Nanobody variants against a Novosphingobium DUF3291 domain-containing protein

Target, a DUF3291 domain-containing protein from Novosphingobium: MATVSLTRLKLRRFWHLPAFLRHANASAEQLKNTPGFTGGYLAFNWKWTFWTVSCWQSREAMRAYRGSGAHAAAMKRLPGWCDEAAIATVEVEDLALPSPDEATRLMKAHGRLTRVDKPSRAQQTQECWPDGRVPRIGKRIVAG

Starting nanobody, numbered sequentially along its chain: EVQLVESGGGLVQAGGSLRLSCVASGITYSIFFRAWYRQPPGNERDWVATILNDATKYADSVKGRFTVSRDNAKNTLYLQMNSLEPEDTATYYCWDAVYDIWGQGTLVTVSS

Predicted starting complex, target first:
């Protein structure tokens, strides 16, 4: 069984962009070099909403990535940067990287909101993901 | 250390064209988020255009005349400036949002 990991984050203020982007870039570089990572992409829009989609040979490989390095450091900062945050982890039959539409459907079906310090109304009412979709603007992350 | 270097500025007649380059050194980007700003003589720095991967936005004053593009292999942002006017005279600066850094600027002078 392969594992798909999905993260949706929305920044609360535009001035968090430099710090957020530095951590996101460092996390992406860590991801490329993590054993068991098979491919992914970052997607974003002009509303400062960022999605990460990653595919893994196993859930164990994905957990090791999340719990270490630049990604673990960024996770500590996220509640201060974001007013919306959601994650999903889904077991799938094959390693095919989900399309934006498929990733959107997986988040709507399996996602859960995570804690942020100053949640938006949509986060408070759990409405931010049913209407959200993965943007078409993004970049593939290729396993190293 | 990450550095941005602008180039391609110079003197050009009104109605002419110029292409600016902004090259980043020493990094691999997963997110390409850069912008062009300009500072006319004696004035504040004004936003010109932004690129976020493949999506672009332009200030109203340059729409239809200026185009941003990028070359991923060279880690370079371009600003193609057409139908230049004397009001476009400024020092043009490149900003990278990921590292919150600016280049040194390149001067564009548009004569009548």
């Amino acid at each position: 069984m392969a594992t798909v990991s999905l993260t949706r984050l929305k920044l609360r203020r535009f001035w968090h962009l430099p710090a957020f982007l530095r951590h996101a870039n460092a996390s992406a570089e860590q991801l490329k070099n993590t054993p068991g990572f098979t491919g992914g992409y970052l997607a974003f829009n002009w509303k400062w909403t960022f999605w990460t989609v990653s595919c893994w040979q196993s859930r164990e490989a994905m957990r090791a990535y999340r719990g270490s390095g630049a990604h673990a450091a960024a996770m500590k900062r996220l509640p201060g940067w974001c007013d919306e945050a959601a994650i999903a982890t889904v077991e799938v039959e094959d390693l095919a990287l989900p399309s934006p539409d498929e990733a959107t459907r997986l988040m709507k079906a399996h996602g859960r909101l995570t804690r942020v310090d100053k949640p938006s109304r949509a986060q408070q009412t759990q409405e931010c993901w049913p209407d959200g979709r993965v943007p078409r603007i993004g970049k593939r992350i290729v396993a190293g | 250390e990450v550095q941005l270097v602008e180039s391609g500025g110079g003197l050009v007649q009104a109605g002419g064209s110029l292409r600016l380059s902004c090259v980043a050194s020493g990094i691999t980007y997963s997110i390409f988020f850069r912008a062009w700003y300009r500072q006319p003589p004696g004035n504040e720095r004004d936003w010109v255009a932004t690129i976020l991967n493949d999506a672009t936005k332009y200030a109203d004053s340059v729409k239809g005349r200026f185009t941003v593009s990028r070359d991923n292999a060279k880690n370079t942002l371009y600003l193609q400036m057409n139908s230049l006017e004397p009001e476009d005279t400024a020092t043009y600066y490149c900003w990278d949002a990921v590292y919150d850094i600016w280049g040194q600027g390149t001067l564009v002078t548009v004569s009548s």

All structures and binding outcomes here are computer predictions, not measurements.

The first variant changes binder asparagine 53 to tryptophan. Asn53 sits in CDR2 and rests against target Phe44. In the model, the variant behaves as a greatly improved binder and becomes the running best. Trp53 keeps Phe44 and also reaches target Leu42, Gly138 and Lys139, all on strands. The broad indole ring probably covers nonpolar surface that a small amide leaves open, helped by the lack of a side chain on Gly138. In CDR1, binder Ser30 gains a hydrogen bond to target Asn25, while Ile31 loses contact with target Leu21 and Leu42.

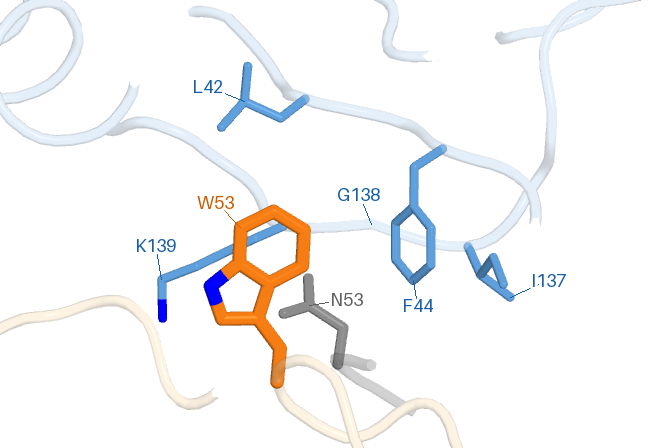
Asparagine 53 to tryptophan, with the old side chain in gray, the new one in orange and target Leu42, Phe44, Ile137, Gly138 and Lys139 in blue. These views use one predicted model apiece and draw its polar contacts as dashes; a bond that most other predictions lack is treated as absent in the text.

Next is binder valine 98 to glutamine, in CDR3. Val98 has a backbone hydrogen bond to Arg22 on a target helix. For this edit, the model expects binding to hold, and the running best keeps valine. Gln98 retains the bond and adds packing against Arg22. A backbone bond can survive a change of side chain, which may explain the tolerance, and the added packing brings no evident benefit.

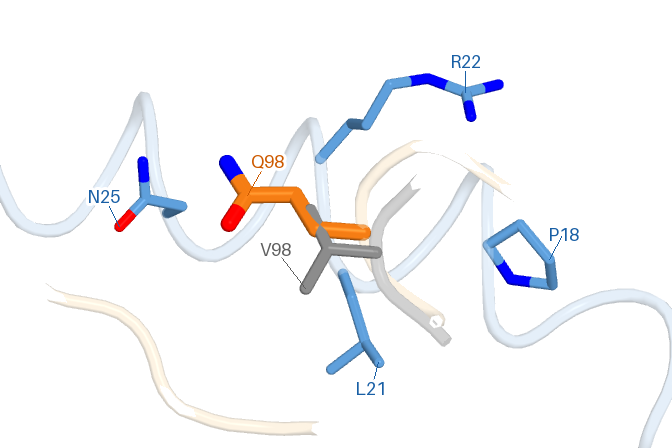
Valine 98 to glutamine, with target Pro18, Leu21, Arg22 and Asn25.

Two binder edits come together, tyrosine 29 to serine in CDR1 and leucine 52 to phenylalanine in CDR2. Tyr29 only grazes target Asn25, and Leu52 lies against target Phe44. The pair is expected to strengthen the complex, and both edits enter the running best. Ser29 forms a hydrogen bond to Asn25, while Phe52 contacts target Phe44, Trp46 and Phe50. A phenyl ring plausibly fits this aromatic cluster better than leucine does, but either edit could be responsible for the gain.

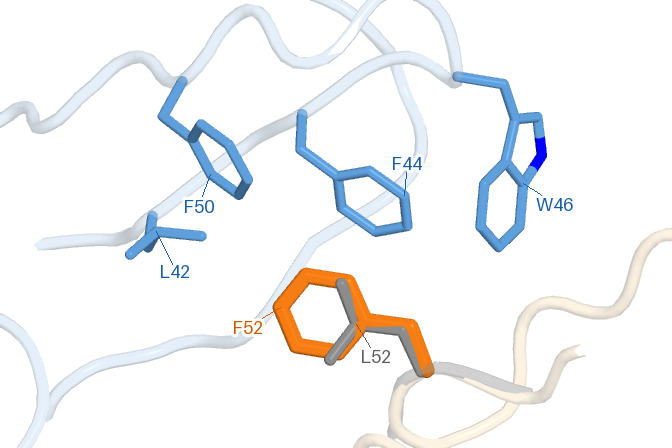
Leucine 52 to phenylalanine, with target Leu42, Phe44, Trp46 and Phe50.

In CDR1, binder serine 30 to glycine is paired with isoleucine 31 to leucine. Ser30 hydrogen bonds to target Asn25 through both backbone and side chain, and Ile31 now packs against target Leu21, Ala24 and Asn25. Should the binder carry these edits, its predicted affinity falls, so neither is kept. Gly30 has no lasting contact with the target, and Leu31 retains only Asn25. Glycine removes the hydroxyl and may make the loop more flexible, while leucine branches farther from the backbone than isoleucine and may fit the helix less closely. Their effects cannot be separated here.

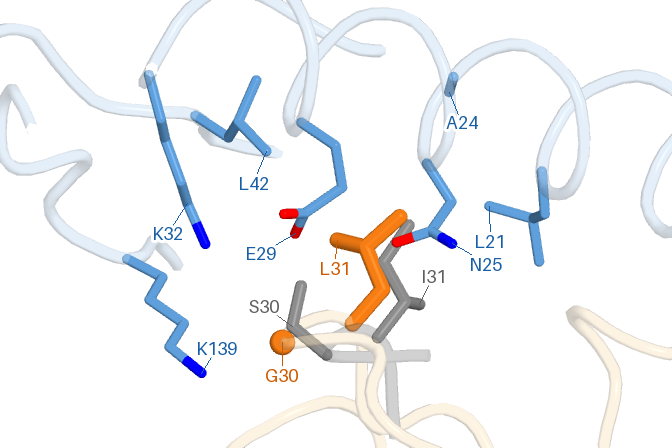
Serine 30 to glycine and isoleucine 31 to leucine, with target Leu21, Ala24, Asn25, Glu29, Lys32, Leu42 and Lys139.

The next variant combines binder tryptophan 53 to asparagine with lysine 57 to arginine, both in CDR2. Trp53 covers target Leu42, Gly138 and Lys139, and Lys57 lies against Trp46 in a target loop. This variant is predicted to engage the target far less strongly than the running best and is dropped. The model cannot place it reliably, so there are no new contacts to read. Given the earlier gain with tryptophan, losing the indole is the likelier cause, although arginine may contribute despite preserving the positive charge.

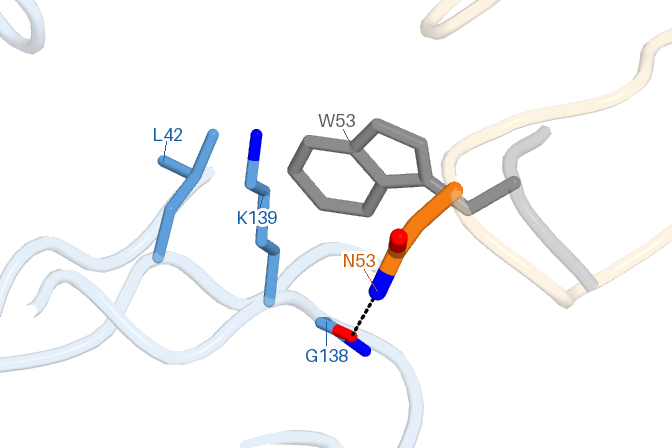
Tryptophan 53 to asparagine, with target Leu42, Gly138 and Lys139.

Binder isoleucine 31 to leucine now accompanies phenylalanine 52 to tryptophan. Ile31 touches target Leu21, Ala24 and Asn25, and Phe52 touches target Phe44, Trp46 and Phe50. With both edits present, the binder's modelled hold on the target loosens sharply, and the running best stands. Leu31 keeps the same partners, while Trp52 trades Trp46 for Leu21. Elsewhere, binder Trp53 loses target Leu42, binder Ala55 loses target Phe44, and binder Val98 loses its backbone bond to target Arg22. These scattered losses suggest that the larger ring shifts the binder's seating, though Leu31 may share in the cost.

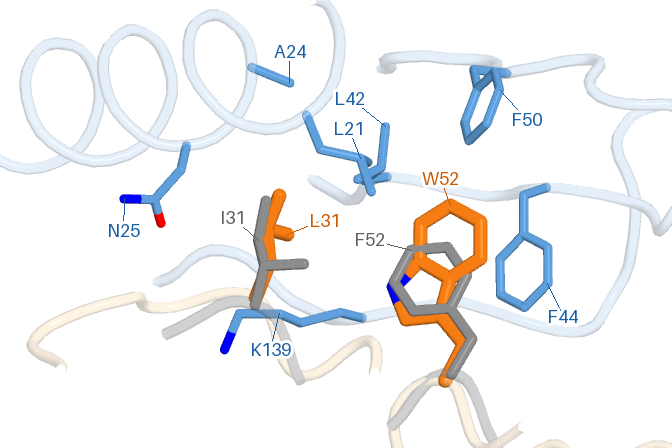
Phenylalanine 52 to tryptophan and isoleucine 31 to leucine, with target Leu21, Ala24, Asn25, Leu42, Phe44, Phe50 and Lys139.

A single edit in CDR3 changes binder tryptophan 95 to valine. Trp95 packs against Phe14 in a helical part of the target. The variant behaves in the model as a severely compromised binder, and tryptophan stays. Val95 makes no consistent target contact. Valine is hydrophobic too, but is probably too short to reach Phe14. The large ring may also support the shape of CDR3.

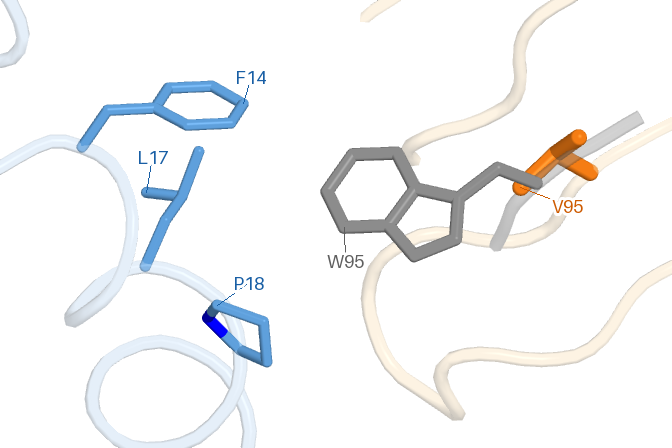
Tryptophan 95 to valine, with target Phe14, Leu17 and Pro18.

Binder serine 29 to leucine is combined with isoleucine 31 to leucine. Ser29 hydrogen bonds to target Asn25, and Ile31 rests on target Leu21, Ala24 and Asn25. For this pair, the model expects binding to fall, and it is set aside. Leu29 has no side-chain group to form that bond and finds no stable contact, while Leu31 loses Ala24. Every variant carrying Leu31 has fared worse than the running best, which suggests a preference for isoleucine, but each also carries another edit.

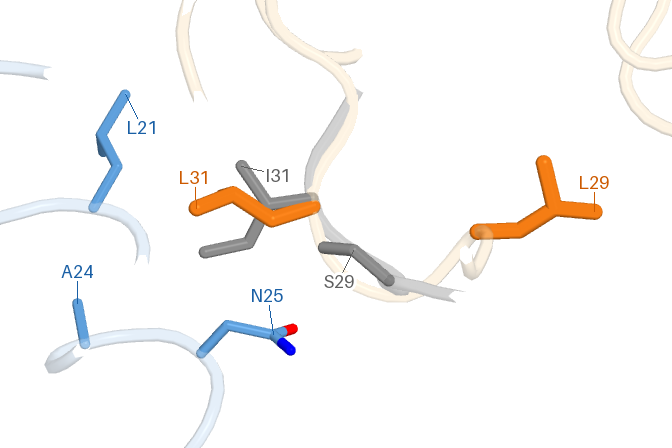
Serine 29 to leucine and isoleucine 31 to leucine, with target Leu21, Ala24 and Asn25.

In CDR2, binder threonine 56 to isoleucine alters a residue that only brushes target Trp46. The edit is expected to leave the complex essentially unchanged and is not carried forward. Ile56 makes the same marginal contact. The position seems to lie at the rim of the interface, where a more hydrophobic side chain finds little to bury.

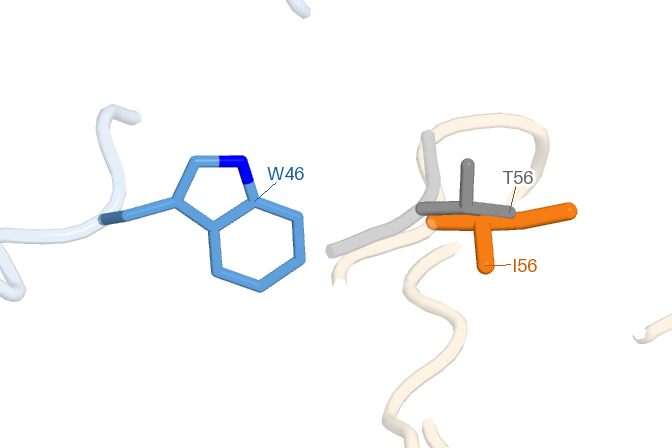
Threonine 56 to isoleucine, with target Trp46.

At the same position comes binder threonine 56 to serine, again starting from a faint contact with target Trp46. Should the binder carry this edit, its predicted affinity holds steady, and the running best keeps threonine. Ser56 still just skims Trp46, and neighboring binder Ala55 loses target Phe44 at no apparent cost. With isoleucine and serine both tolerated, this side chain probably contributes little.

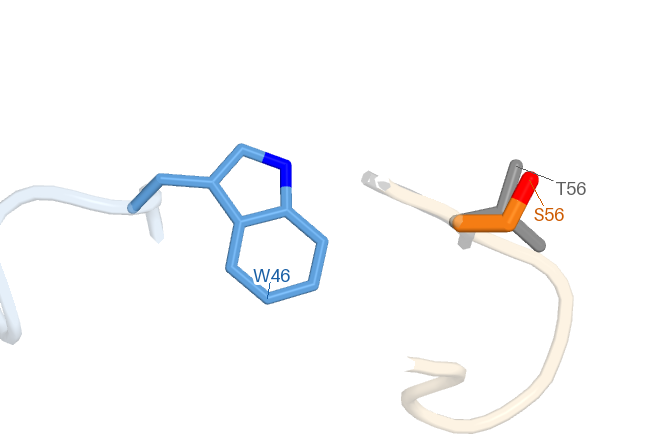
Threonine 56 to serine, with target Trp46.

Binder tryptophan 53 to asparagine is now made alone, replacing the ring that lies on target Leu42, Gly138 and Lys139. The variant is computed to engage the target much less strongly than the running best, so Trp53 stays. No dependable binding arrangement emerges. This edit is therefore enough to produce a large predicted loss without Arg57, most likely because asparagine cannot cover the strand surface as tryptophan does.

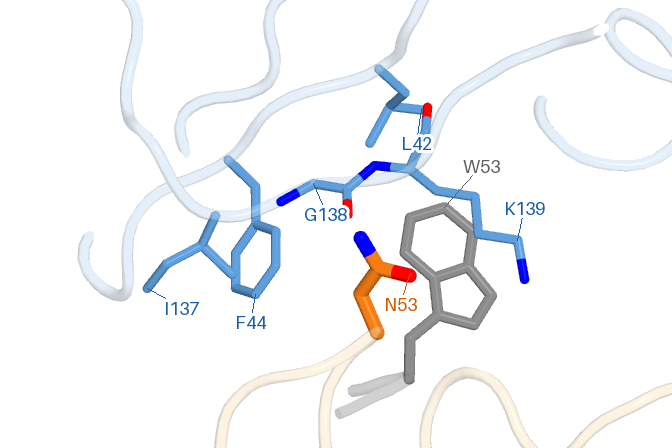
Tryptophan 53 to asparagine, laid onto the earlier design's pose, with target Leu42, Phe44, Ile137, Gly138 and Lys139.

The following variant pairs binder phenylalanine 33 to tyrosine in CDR1 with aspartate 100 to phenylalanine in CDR3. Phe33 sits among target Leu17, Leu21 and Trp48, and Asp100 touches target Pro18. Provided both edits are present, the binder's predicted hold loosens greatly, and neither is adopted. The model is unsure where this variant sits. Tyrosine could be pushing a hydroxyl into a nonpolar pocket, or the ring at position 100 could be disturbing CDR3, and this variant cannot distinguish the two.

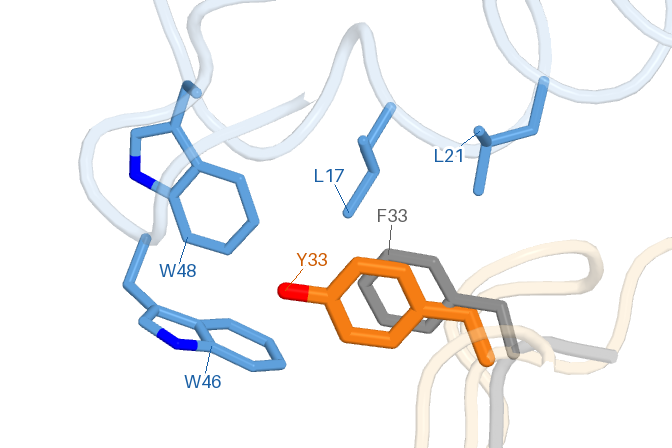
Phenylalanine 33 to tyrosine, with target Leu17, Leu21, Trp46 and Trp48.

Within CDR1, binder serine 30 to isoleucine comes with phenylalanine 32 to tyrosine. Ser30 has backbone and side-chain hydrogen bonds to target Asn25, while Phe32 has no regular target contact. The variant behaves as a much improved binder in the model, and both edits join the running best. Ile30 keeps the backbone bond and packs against target Ala28, Glu29 and Lys32, whereas Tyr32 stays clear of the target. Binder Ile31 gains a backbone bond to Asn25, and binder Ala55 gains target Trp46 and Arg136, though binder Ser29 loses its bond to Asn25. Isoleucine likely gains by covering the alanine and the carbon stems of the charged helix residues, but an indirect contribution from Tyr32 remains possible.

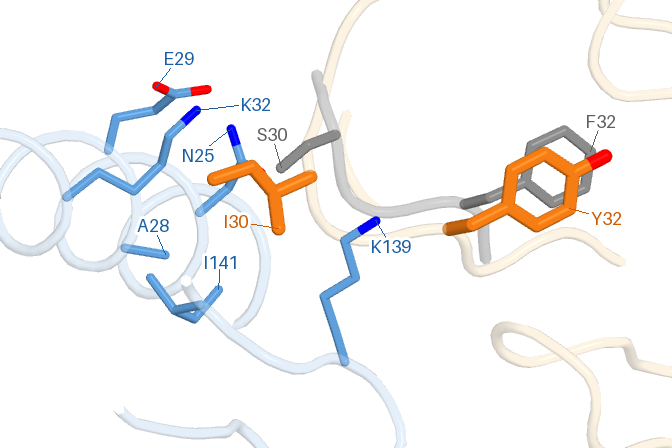
Serine 30 to isoleucine and phenylalanine 32 to tyrosine, with target Asn25, Ala28, Glu29, Lys32, Lys139 and Ile141.

On this background, binder serine 29 to asparagine is paired with tryptophan 53 to asparagine. Ser29 now only grazes target Asn25, and Trp53 spans target Leu42, Phe44, Gly138 and Lys139. For these edits, the model expects binding to fall steeply, and both are discarded. Asn29 packs against Asn25, but Asn53 hardly reaches Phe44, Gly138 and Lys139. Binder Ile31 shifts from target Leu21 to Leu42, and binder Ala55 from target Trp46 and Arg136 to Ile137. The earlier results at position 53 point to the missing indole as the main cause, with the revised CDR1 apparently unable to compensate.

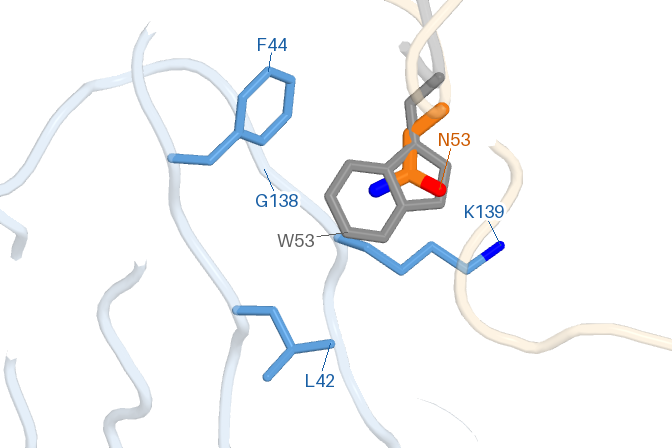
Tryptophan 53 to asparagine, with target Leu42, Phe44, Gly138 and Lys139.

Binder aspartate 100 to phenylalanine is then made alone, at the CDR3 residue that touches target Pro18. The edit is expected to weaken the complex considerably, so Asp100 stays. Phe100 still meets Pro18, and the local contacts do not explain the loss. Farther away, binder Phe52 loses target Trp46, and binder Trp53 and Ala55 both lose target Phe44, with Ala55 picking up Ile137. The bulky ring may tilt the binder, or the negative charge may matter near target Arg22. This edit could also account for the earlier loss alongside Tyr33, leaving that tyrosine's effect unknown.

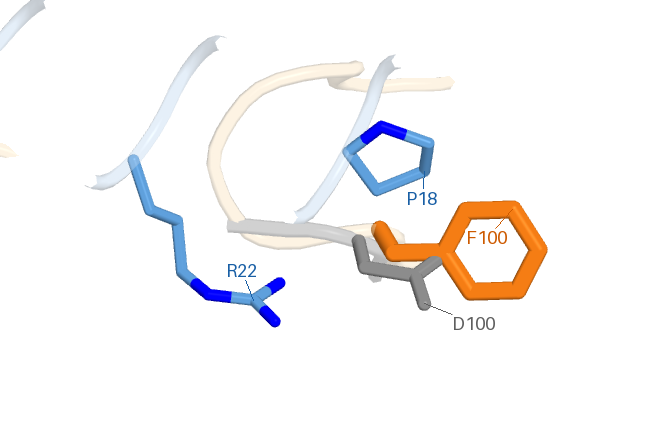
Aspartate 100 to phenylalanine, with target Pro18 and Arg22.

Binder threonine 28 to histidine in CDR1 is combined with tryptophan 53 to leucine. Thr28 has only a glancing contact with target Glu29, while Trp53 covers target Leu42, Phe44, Gly138 and Lys139. Should the binder carry both, its predicted affinity drops sharply, and the running best is unchanged. The model settles on no trustworthy placement. Leucine's hydrophobicity may be insufficient without a broad, flat ring, although His28 is not tested separately.

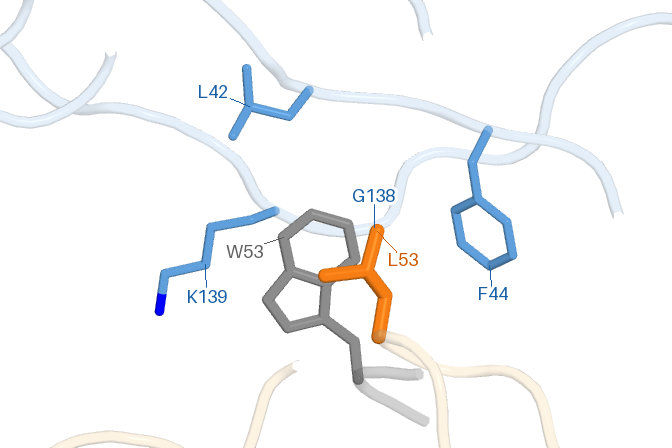
Tryptophan 53 to leucine, laid onto the earlier design's pose, with target Leu42, Phe44, Gly138 and Lys139.

The best design overall carries tyrosine 29 to serine, serine 30 to isoleucine, phenylalanine 32 to tyrosine, leucine 52 to phenylalanine and asparagine 53 to tryptophan. It is predicted to bind far better than the starting nanobody, and the model is confident in its interface.

Final sequence: EVQLVESGGGLVQAGGSLRLSCVASGITSIIYFRAWYRQPPGNERDWVATIFWDATKYADSVKGRFTVSRDNAKNTLYLQMNSLEPEDTATYYCWDAVYDIWGQGTLVTVSS

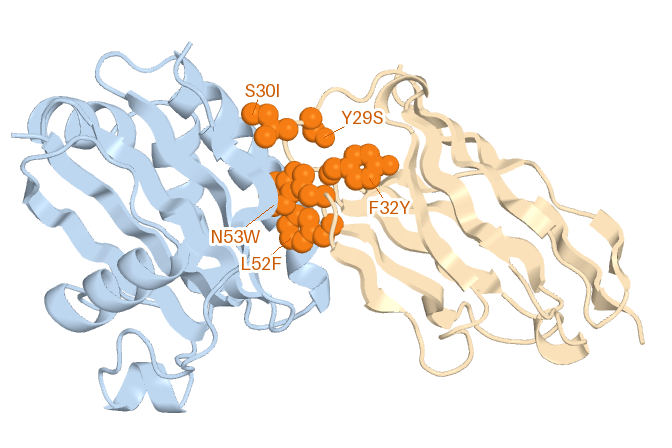
The whole final complex, with the target in pale blue, the binder in pale orange and the side chains that differ from the start as orange spheres.

Against this target, the predictions favor well-fitted aromatic and hydrophobic side chains across both the helical and strand surfaces. The clearest preferences are tryptophan at binder position 53, over target Leu42, Phe44, Gly138 and Lys139, and tryptophan at 95, against target Phe14 and Pro18. Paired edits lend less direct support to phenylalanine at 52, among target Phe44, Trp46 and Phe50, and to isoleucines at 30 and 31, which pack along the helix and bond to target Asn25 through their backbones. Binder Phe33 remains against target Leu17, Leu21 and Trp48, and binder Thr50, Ala55 and Lys57 flank target Trp46. Positions 56 and 98 tolerate the substitutions tried.

The predictions disfavor shrinking either tryptophan or replacing binder Asp100 with phenylalanine. Glycine at 30, leucine at 29 or 31, tyrosine at 33 and tryptophan at 52 also warrant caution, although each appears only alongside another edit. Added bulk seems to help where it covers open target surface while leaving the other loops seated.